Side-chain swaps in a nanobody against an ArsR family regulator

The starting design is a 122-residue nanobody (VHH) with no confidently predicted position on its target, an ArsR family transcriptional regulator from Pseudomonadota. All structures and outcomes here are computed rather than measured, and real binding may differ.

Target: MAIPLPAEGQPAVIKTDETFESAAELFRVMSAPMRLKIINCLCDGEKNVSYLLTRVHTTQPNMSQHLNTLYQAGLVAKRREGVQIFYRIADQRIVAICEAVCHDIAAKAAS

Starting design: QVQLQESGGGLVQPGGSLRLSCAASGFTFSNPSMFWVRQAPEKGLEWVSSILILTGSTYYKDSVKGRFTVSRDNAKNTLYLQMNSLKPEDAAQYYCARLRLFAPLPEFFGYRGQGTQVTVSS

The predicted pose of the binder on its target:
């Protein structure tokens, strides 16, 4: 019986430089305080730009740039409703990362 | 507006069972992880169980492992806690909770309902 060399007791998937680069890009996009504030607002559900501007202190052009950065990275999705654009979380990993950062602190306090 | 409403508590004998429910509204229920916490008289809030997003992995306080089961139904926006083999030390006000991210301690579980009372007596 011929057994392929990579199958013995190890995962068939080997991490590549592309995998590390993709992970680094996710962390880079998440590493801006402004974008974390936007993500926090979107954790409750879909929001339009007007709502986000009432919760995150910045200008409309700067908000739009941050939203586009999140959108182009695939972390949020958008839909158009009339003249308004609504954004929502598209990648649950960003919620899980935020929860992990907060969870250890809160779990120790609750226990 | 985030709303959580617990139900299903009551009086049971030791060894009995209860199933708690938590109806959620005002947020996208599938977005966050969900938690059960409890508070007994003269005690602080105590973490009981978690069900995490992504994998749906469940976690339990050691004293309830094997007796309690957390589950969620995203289609019904409902969180459940099946409690079996109840003991007097399980008596408490039970709350479902959702993290308020980046909130200062100690109000870590910033979104929770009014709770439902579980009483265990012979």
């Amino acid at each position: 019986m011929a057994i392929p060399l990579p199958a013995e007791g190890q995962p068939a998937v080997i991490k590549t430089d592309e995998t590390f680069e993709s992970a680094a890009e996710l962390f880079r996009v998440m590493s801006a305080p402004m974008r974390l504030k936007i993500i926090n607002c979107l954790c409750d559900g879909e929001k339009n730009v007007s709502y986000l501007l009432t919760r995150v202190h910045t200008t409309q052009p700067n908000m739009s740039q941050h939203l586009n950065t999140l959108y182009q990275a695939g972390l949020v999705a958008k839909r158009r409703e009339g003249v308004q654009i609504f954004y929502r979380i598209a990648d649950q990993r960003i919620v899980a990362i935020c929860e992990a950062v907060c969870h250890d602190i809160a779990a120790k306090a609750a226990s | 507006q985030v709303q959580l409403q617990e139900s299903g508590g009551g009086l049971v004998q030791p060894g009995g069972s209860l199933r708690l429910s938590c109806a959620a509204s005002g947020f996208t229920f599938s977005n966050p992880s969900m938690f059960w916490v409890r508070q007994a008289p003269e005690k602080g809030l105590e973490w009981v169980s978690s069900i995490l997003i992504l994998t749906g992995s469940t976690y339990y306080k050691d004293s309830v492992k094997g007796r309690f089961t957390v589950s969620r139904d995203n289609a019904k926006n409902t969180l459940y806690l099946q409690m079996n083999s109840l003991k007097p030390e399980d008596a408490a006000q039970y709350y479902c909770a959702r993290l308020r991210l980046f909130a200062p301690l100690p109000e870590f579980f910033g979104y929770r309902g009014q709770g439902t009372q579980v009483t265990v007596s012979s």

Numbering is sequential along each chain, not by an antibody scheme. Each mutant is made from the running best, initially the starting design.

Q: What is the binding consequence of p.Phe108Ile?

A: Enhanced binding is predicted, and the swap is kept. With Phe108 in CDR3 the pose is uncertain, whereas Ile108 rests against target Cys102 and Ala106. A compact, branched side chain may fit these small helix residues better than a ring.

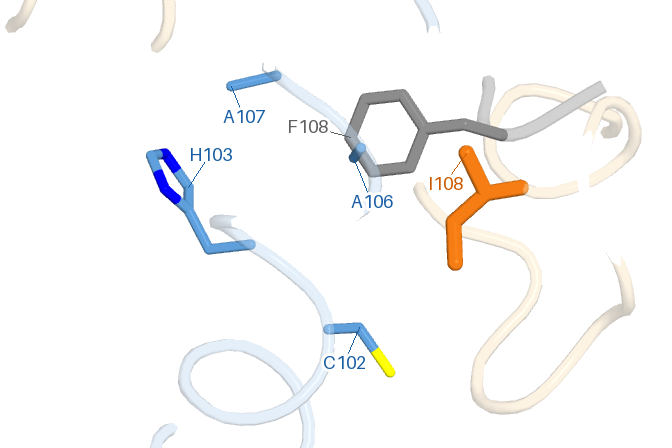
Binder p.Phe108Ile (old side chain gray, new orange) with target Cys102, His103, Ala106 and Ala107 (blue). Throughout, dashed lines are the polar contacts of just the one model drawn; only those that persist from model to model count as bonds in the text.

Q: Does p.Phe102Tyr reduce the binder's hold on the target?

A: Yes, the predicted hold is reduced, so Phe102 stays. This CDR3 ring lies against target Cys98 and Cys102, while the tyrosine mutant cannot be placed reliably. The added hydroxyl probably suits this nonpolar patch poorly.

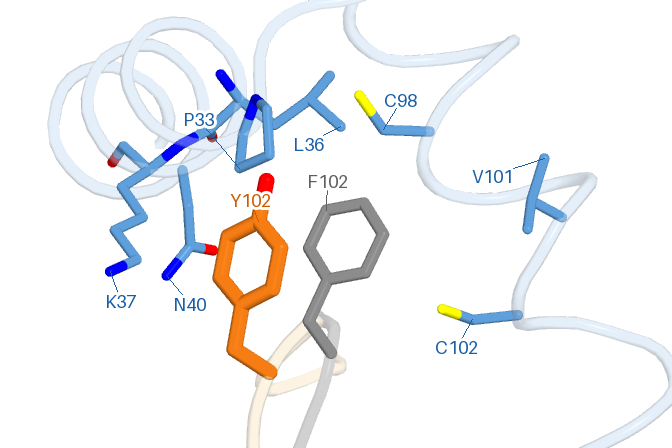
Binder p.Phe102Tyr with target residues including Leu36, Cys98 and Cys102.

Q: Verdict on p.Ser33Phe?

A: Strongly detrimental in the prediction, so Ser33 stays. This CDR1 serine hydrogen-bonds to target Glu99 through both backbone and side chain, and the mutant has no dependable pose. Phenylalanine lacks the hydroxyl and may crowd the carboxylate.

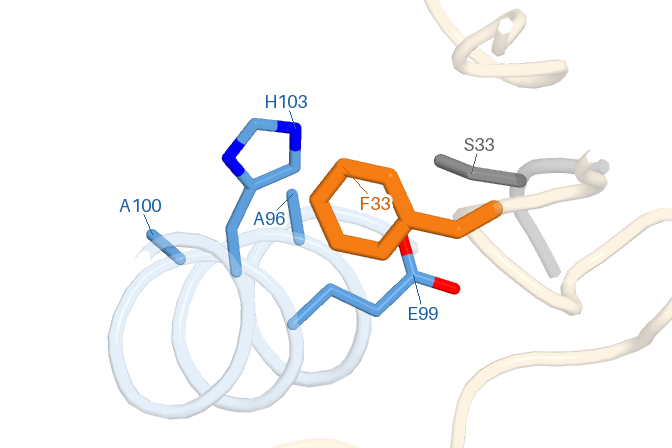
Binder p.Ser33Phe, laid onto the earlier design's pose, with target Ala96, Glu99, Ala100 and His103.

Q: How should p.Leu101Phe rank against the running best?

A: Below it in predicted binding, so the swap is dropped. Leu101 in CDR3 nestles against target Cys98, Glu99 and Cys102, but with phenylalanine the placement becomes uncertain. A broad, rigid ring may fit this space less well.

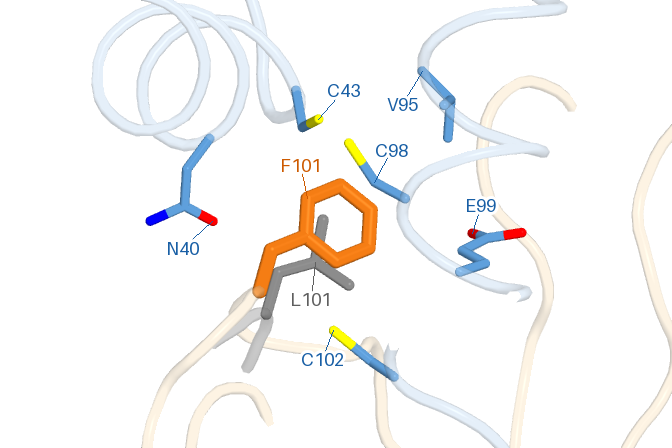
Binder p.Leu101Phe with target residues including Cys98, Glu99 and Cys102.

Q: What does p.Arg98Glu mean for binding?

A: Greatly reduced binding is expected, and Arg98 is retained. At the base of CDR3, it forms a salt bridge with target Asp44, while the mutant finds no convincing pose. Reversing the charge likely turns attraction into repulsion.

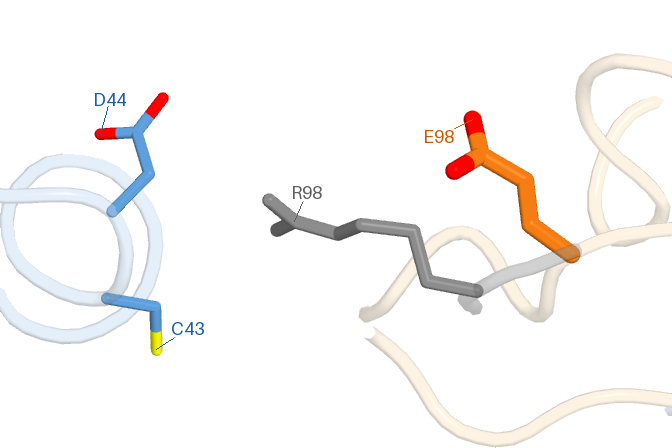
Binder p.Arg98Glu with target Cys43 and Asp44.

Q: Does p.Ser33Lys loosen the binder's hold?

A: Yes, the modelled hold is much weaker, so serine remains. Its hydrogen bonds to target Glu99 give way to an unresolved pose. Lysine could in principle pair with glutamate, yet it fares badly, as phenylalanine does. This suggests that the position needs a small hydrogen-bonding side chain more than a complementary charge.

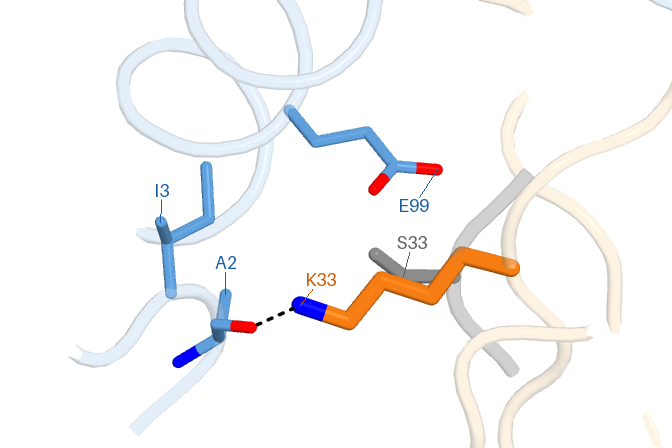
Binder p.Ser33Lys with target Ala2, Ile3 and Glu99.

Q: Verdict on p.Leu105Met?

A: About neutral in the prediction, and the running best stands. Leu105 in CDR3 touches target Ile105 and Ala109, while methionine keeps only Ala109. The contact with target Ile105 apparently contributes little.

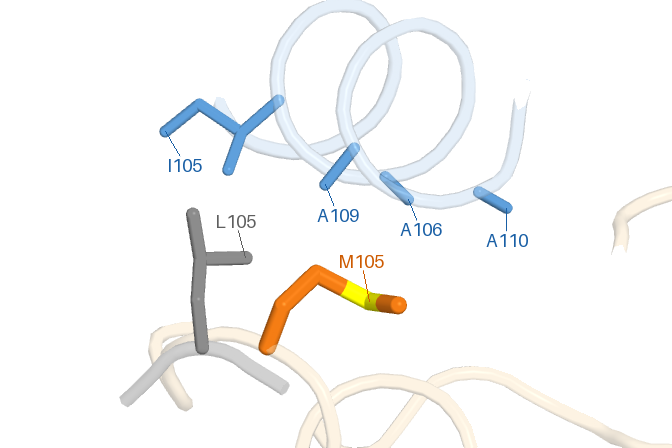
Binder p.Leu105Met with target Ile105, Ala106, Ala109 and Ala110.

Q: Where does p.Asn31Asp rank against the running best?

A: Above it in predicted binding, and the swap is carried forward. Asn31 in CDR1 hydrogen-bonds to the backbone of target Cys43. Aspartate, similar in size but unable to donate that bond, lies against target Gln92 instead.

Elsewhere, binder Ser33 gains packing on target Glu99, framework Trp47 meets target Ala107, and CDR2 Ser50 hydrogen-bonds to target His103. Binder Phe27 and Thr28 lose their contacts with target Asp44, and binder Ser30 loses its backbone hydrogen bond to target Gln92. The benefit may come from this wider resettling more than from the aspartate's own contact.

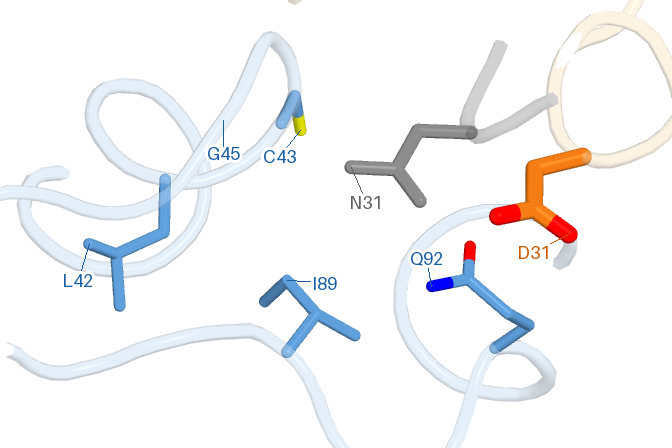
Binder p.Asn31Asp with target residues including Cys43 and Gln92.

Q: What is the effect of p.Leu101Gly on binding?

A: Sharply reduced binding is predicted, so Leu101 stays. It now touches target Asn40, Cys43, Cys98, Glu99 and Cys102, and its backbone hydrogen-bonds to Asn40. The glycine mutant has no reliable placement, plausibly because it empties that space and loosens the loop.

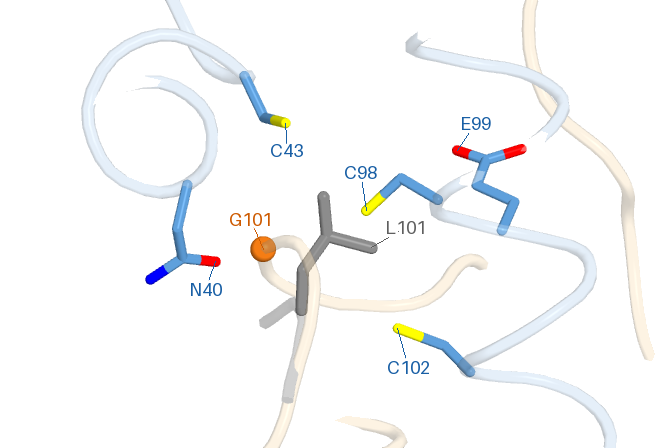
Binder p.Leu101Gly with target Asn40, Cys43, Cys98, Glu99 and Cys102.

Q: Does p.Leu101Tyr weaken the hold on the target?

A: Yes, the computed hold is far weaker, and the swap is discarded. Leucine's packing and its backbone bond to target Asn40 give way to an uncertain pose. As with phenylalanine, the ring may be too bulky to sit between the target's helices.

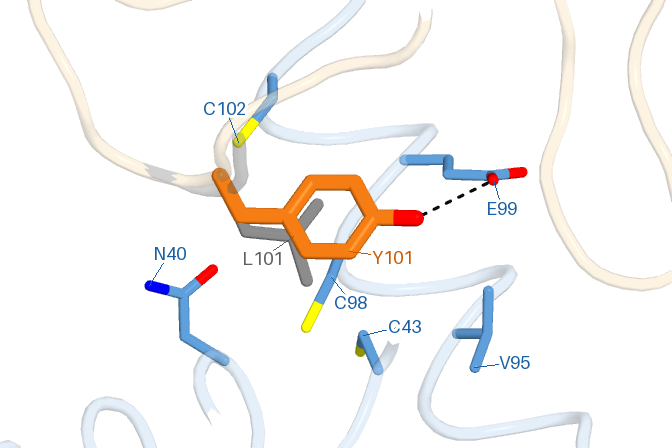
Binder p.Leu101Tyr with target residues including Asn40, Cys43 and Cys98.

Q: Verdict on p.Leu101Met?

A: Strongly detrimental as modelled, so leucine again remains. Methionine keeps the backbone bond to target Asn40 and most of the packing, trading side-chain contact with Asn40 for target Val95. So modest a change does not explain so large a loss, though leucine's branched shape may matter.

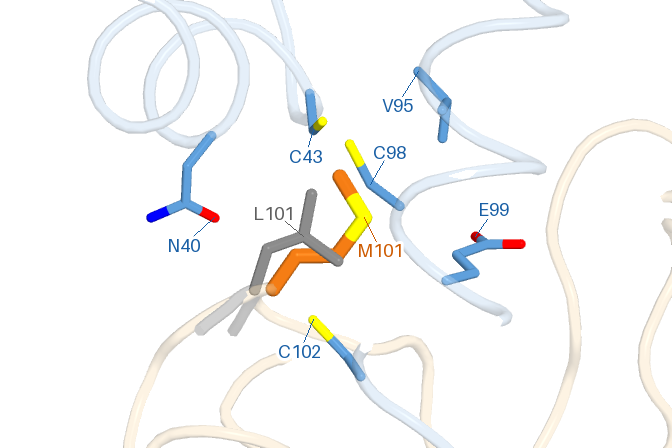
Binder p.Leu101Met with target residues including Asn40, Val95 and Cys98.

Q: How does p.Phe102Asn compare with the running best?

A: It falls far below in predicted binding and is dropped. Binder Phe102 covers target Leu36, Cys98 and Cys102, whereas the mutant cannot be positioned with confidence. A short polar amide is probably a poor substitute on this hydrophobic surface.

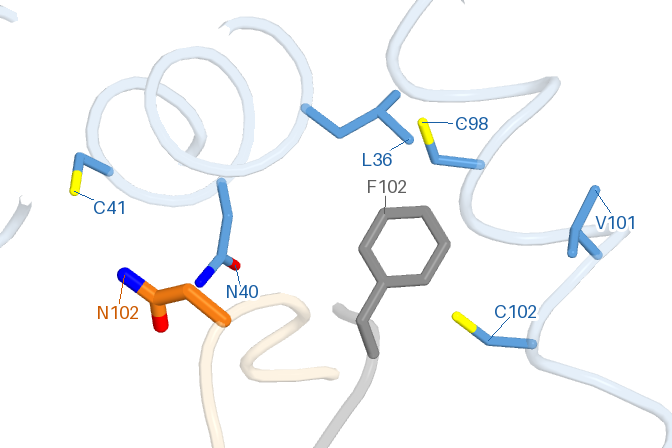
Binder p.Phe102Asn, laid onto the earlier design's pose, with target residues including Leu36, Cys98 and Cys102.

Q: What is the binding consequence of p.Asp31Leu?

A: Much reduced binding is expected, so Asp31 stays. Aspartate rests on target Gln92, while leucine only grazes target Cys43. Binder Trp47 gains a backbone-to-backbone hydrogen bond with target Ala110, but binder Leu52 leaves target His103, and binder Leu101 loses both its bond and its packing with target Asn40. A small polar residue at position 31 may help seat the other loops.

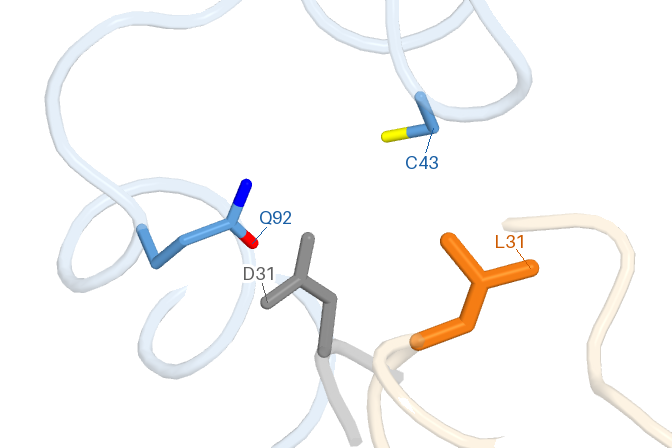
Binder p.Asp31Leu with target Cys43 and Gln92.

Q: Does p.Leu105Ile reduce the binder's hold?

A: No, the predicted hold is about the same, and the running best is unchanged. Both isomers touch target Ala109, whose small methyl group seems indifferent to where they branch.

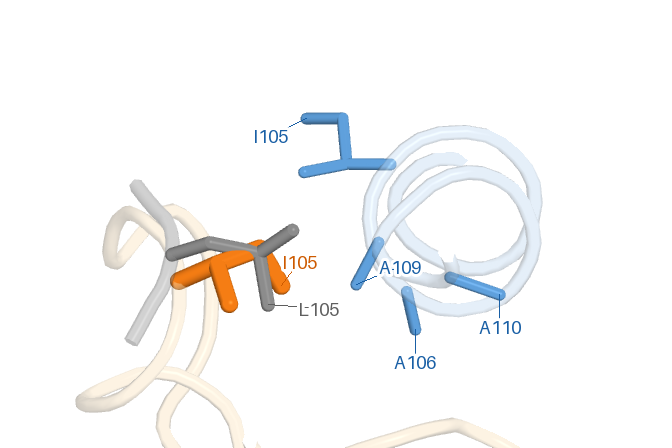
Binder p.Leu105Ile with target Ile105, Ala106, Ala109 and Ala110.

Q: Verdict on p.Pro32Tyr?

A: Strongly beneficial in the prediction, and this mutant becomes the running best. Pro32 in CDR1 merely brushes target Glu99. Tyrosine hydrogen-bonds to the backbone of target Cys43 and lies against target Val95. Binder Arg98 also regains its salt bridge with target Asp44, while binder Leu101 loses contact with Cys43. The ring probably fills space that proline leaves empty, bringing a hydroxyl within reach of the target backbone.

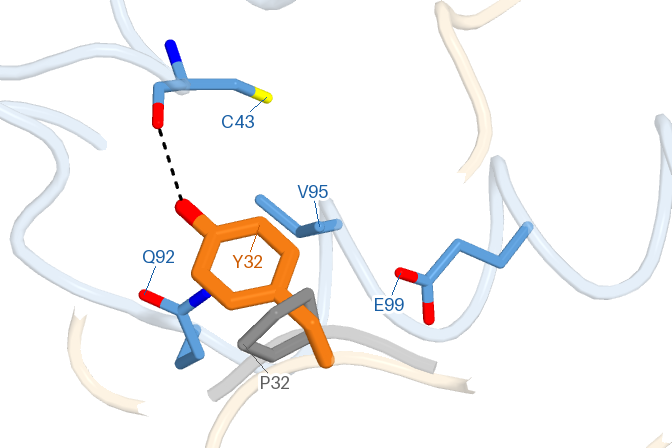
Binder p.Pro32Tyr with target Cys43, Gln92, Val95 and Glu99.

Q: How should p.Leu105Pro rank against the running best?

A: Roughly level in predicted binding, so leucine is kept. Binder Leu105 touches target Ala109, and proline touches target Ile105 instead. Light nonpolar contact with either seems sufficient.

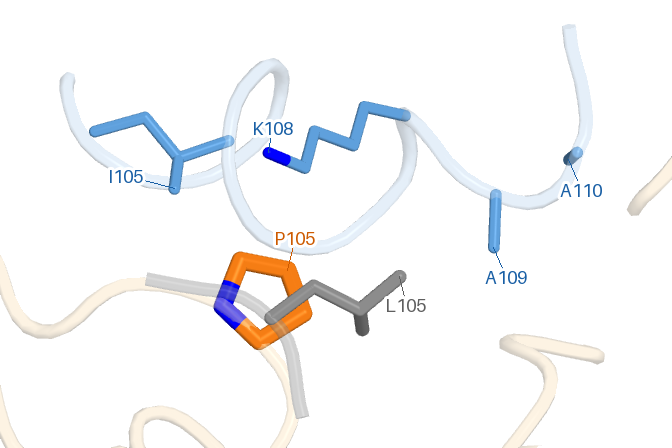
Binder p.Leu105Pro with target Ile105, Lys108, Ala109 and Ala110.

The best design overall is p.Asn31Asp/p.Pro32Tyr/p.Phe108Ile. It ranks far above the start in predicted binding, and its interface is modelled with moderate confidence.

Final design: QVQLQESGGGLVQPGGSLRLSCAASGFTFSDYSMFWVRQAPEKGLEWVSSILILTGSTYYKDSVKGRFTVSRDNAKNTLYLQMNSLKPEDAAQYYCARLRLFAPLPEIFGYRGQGTQVTVSS

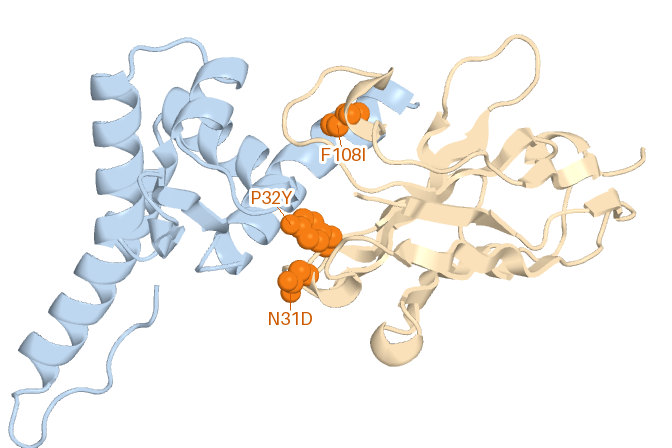
The final complex, target pale blue and binder pale orange, with the side chains of p.Asn31Asp/p.Pro32Tyr/p.Phe108Ile as orange spheres.

Against this helical surface, the predictions favor closely fitted hydrophobic side chains in CDR3: leucine at 101 against target Asn40, Cys98 and Glu99, phenylalanine at 102 over target Leu36, Cys98 and Cys102, and isoleucine at 108 on target Ala106. Binder position 105 tolerates every nonpolar replacement tried. CDR2 adds contacts from target Ala96 to His103, though no swap tests them.

Around that core, they favor a small polar aspartate at binder position 31 beside target Gln92, tyrosine at 32 reaching target Cys43 and Val95, serine at 33 bonding to target Glu99, and positively charged arginine at 98 opposite target Asp44. They disfavor leucine at binder position 31, bulk at 33, negative charge at 98, glycine, methionine or aromatic rings at 101, and polar groups at 102.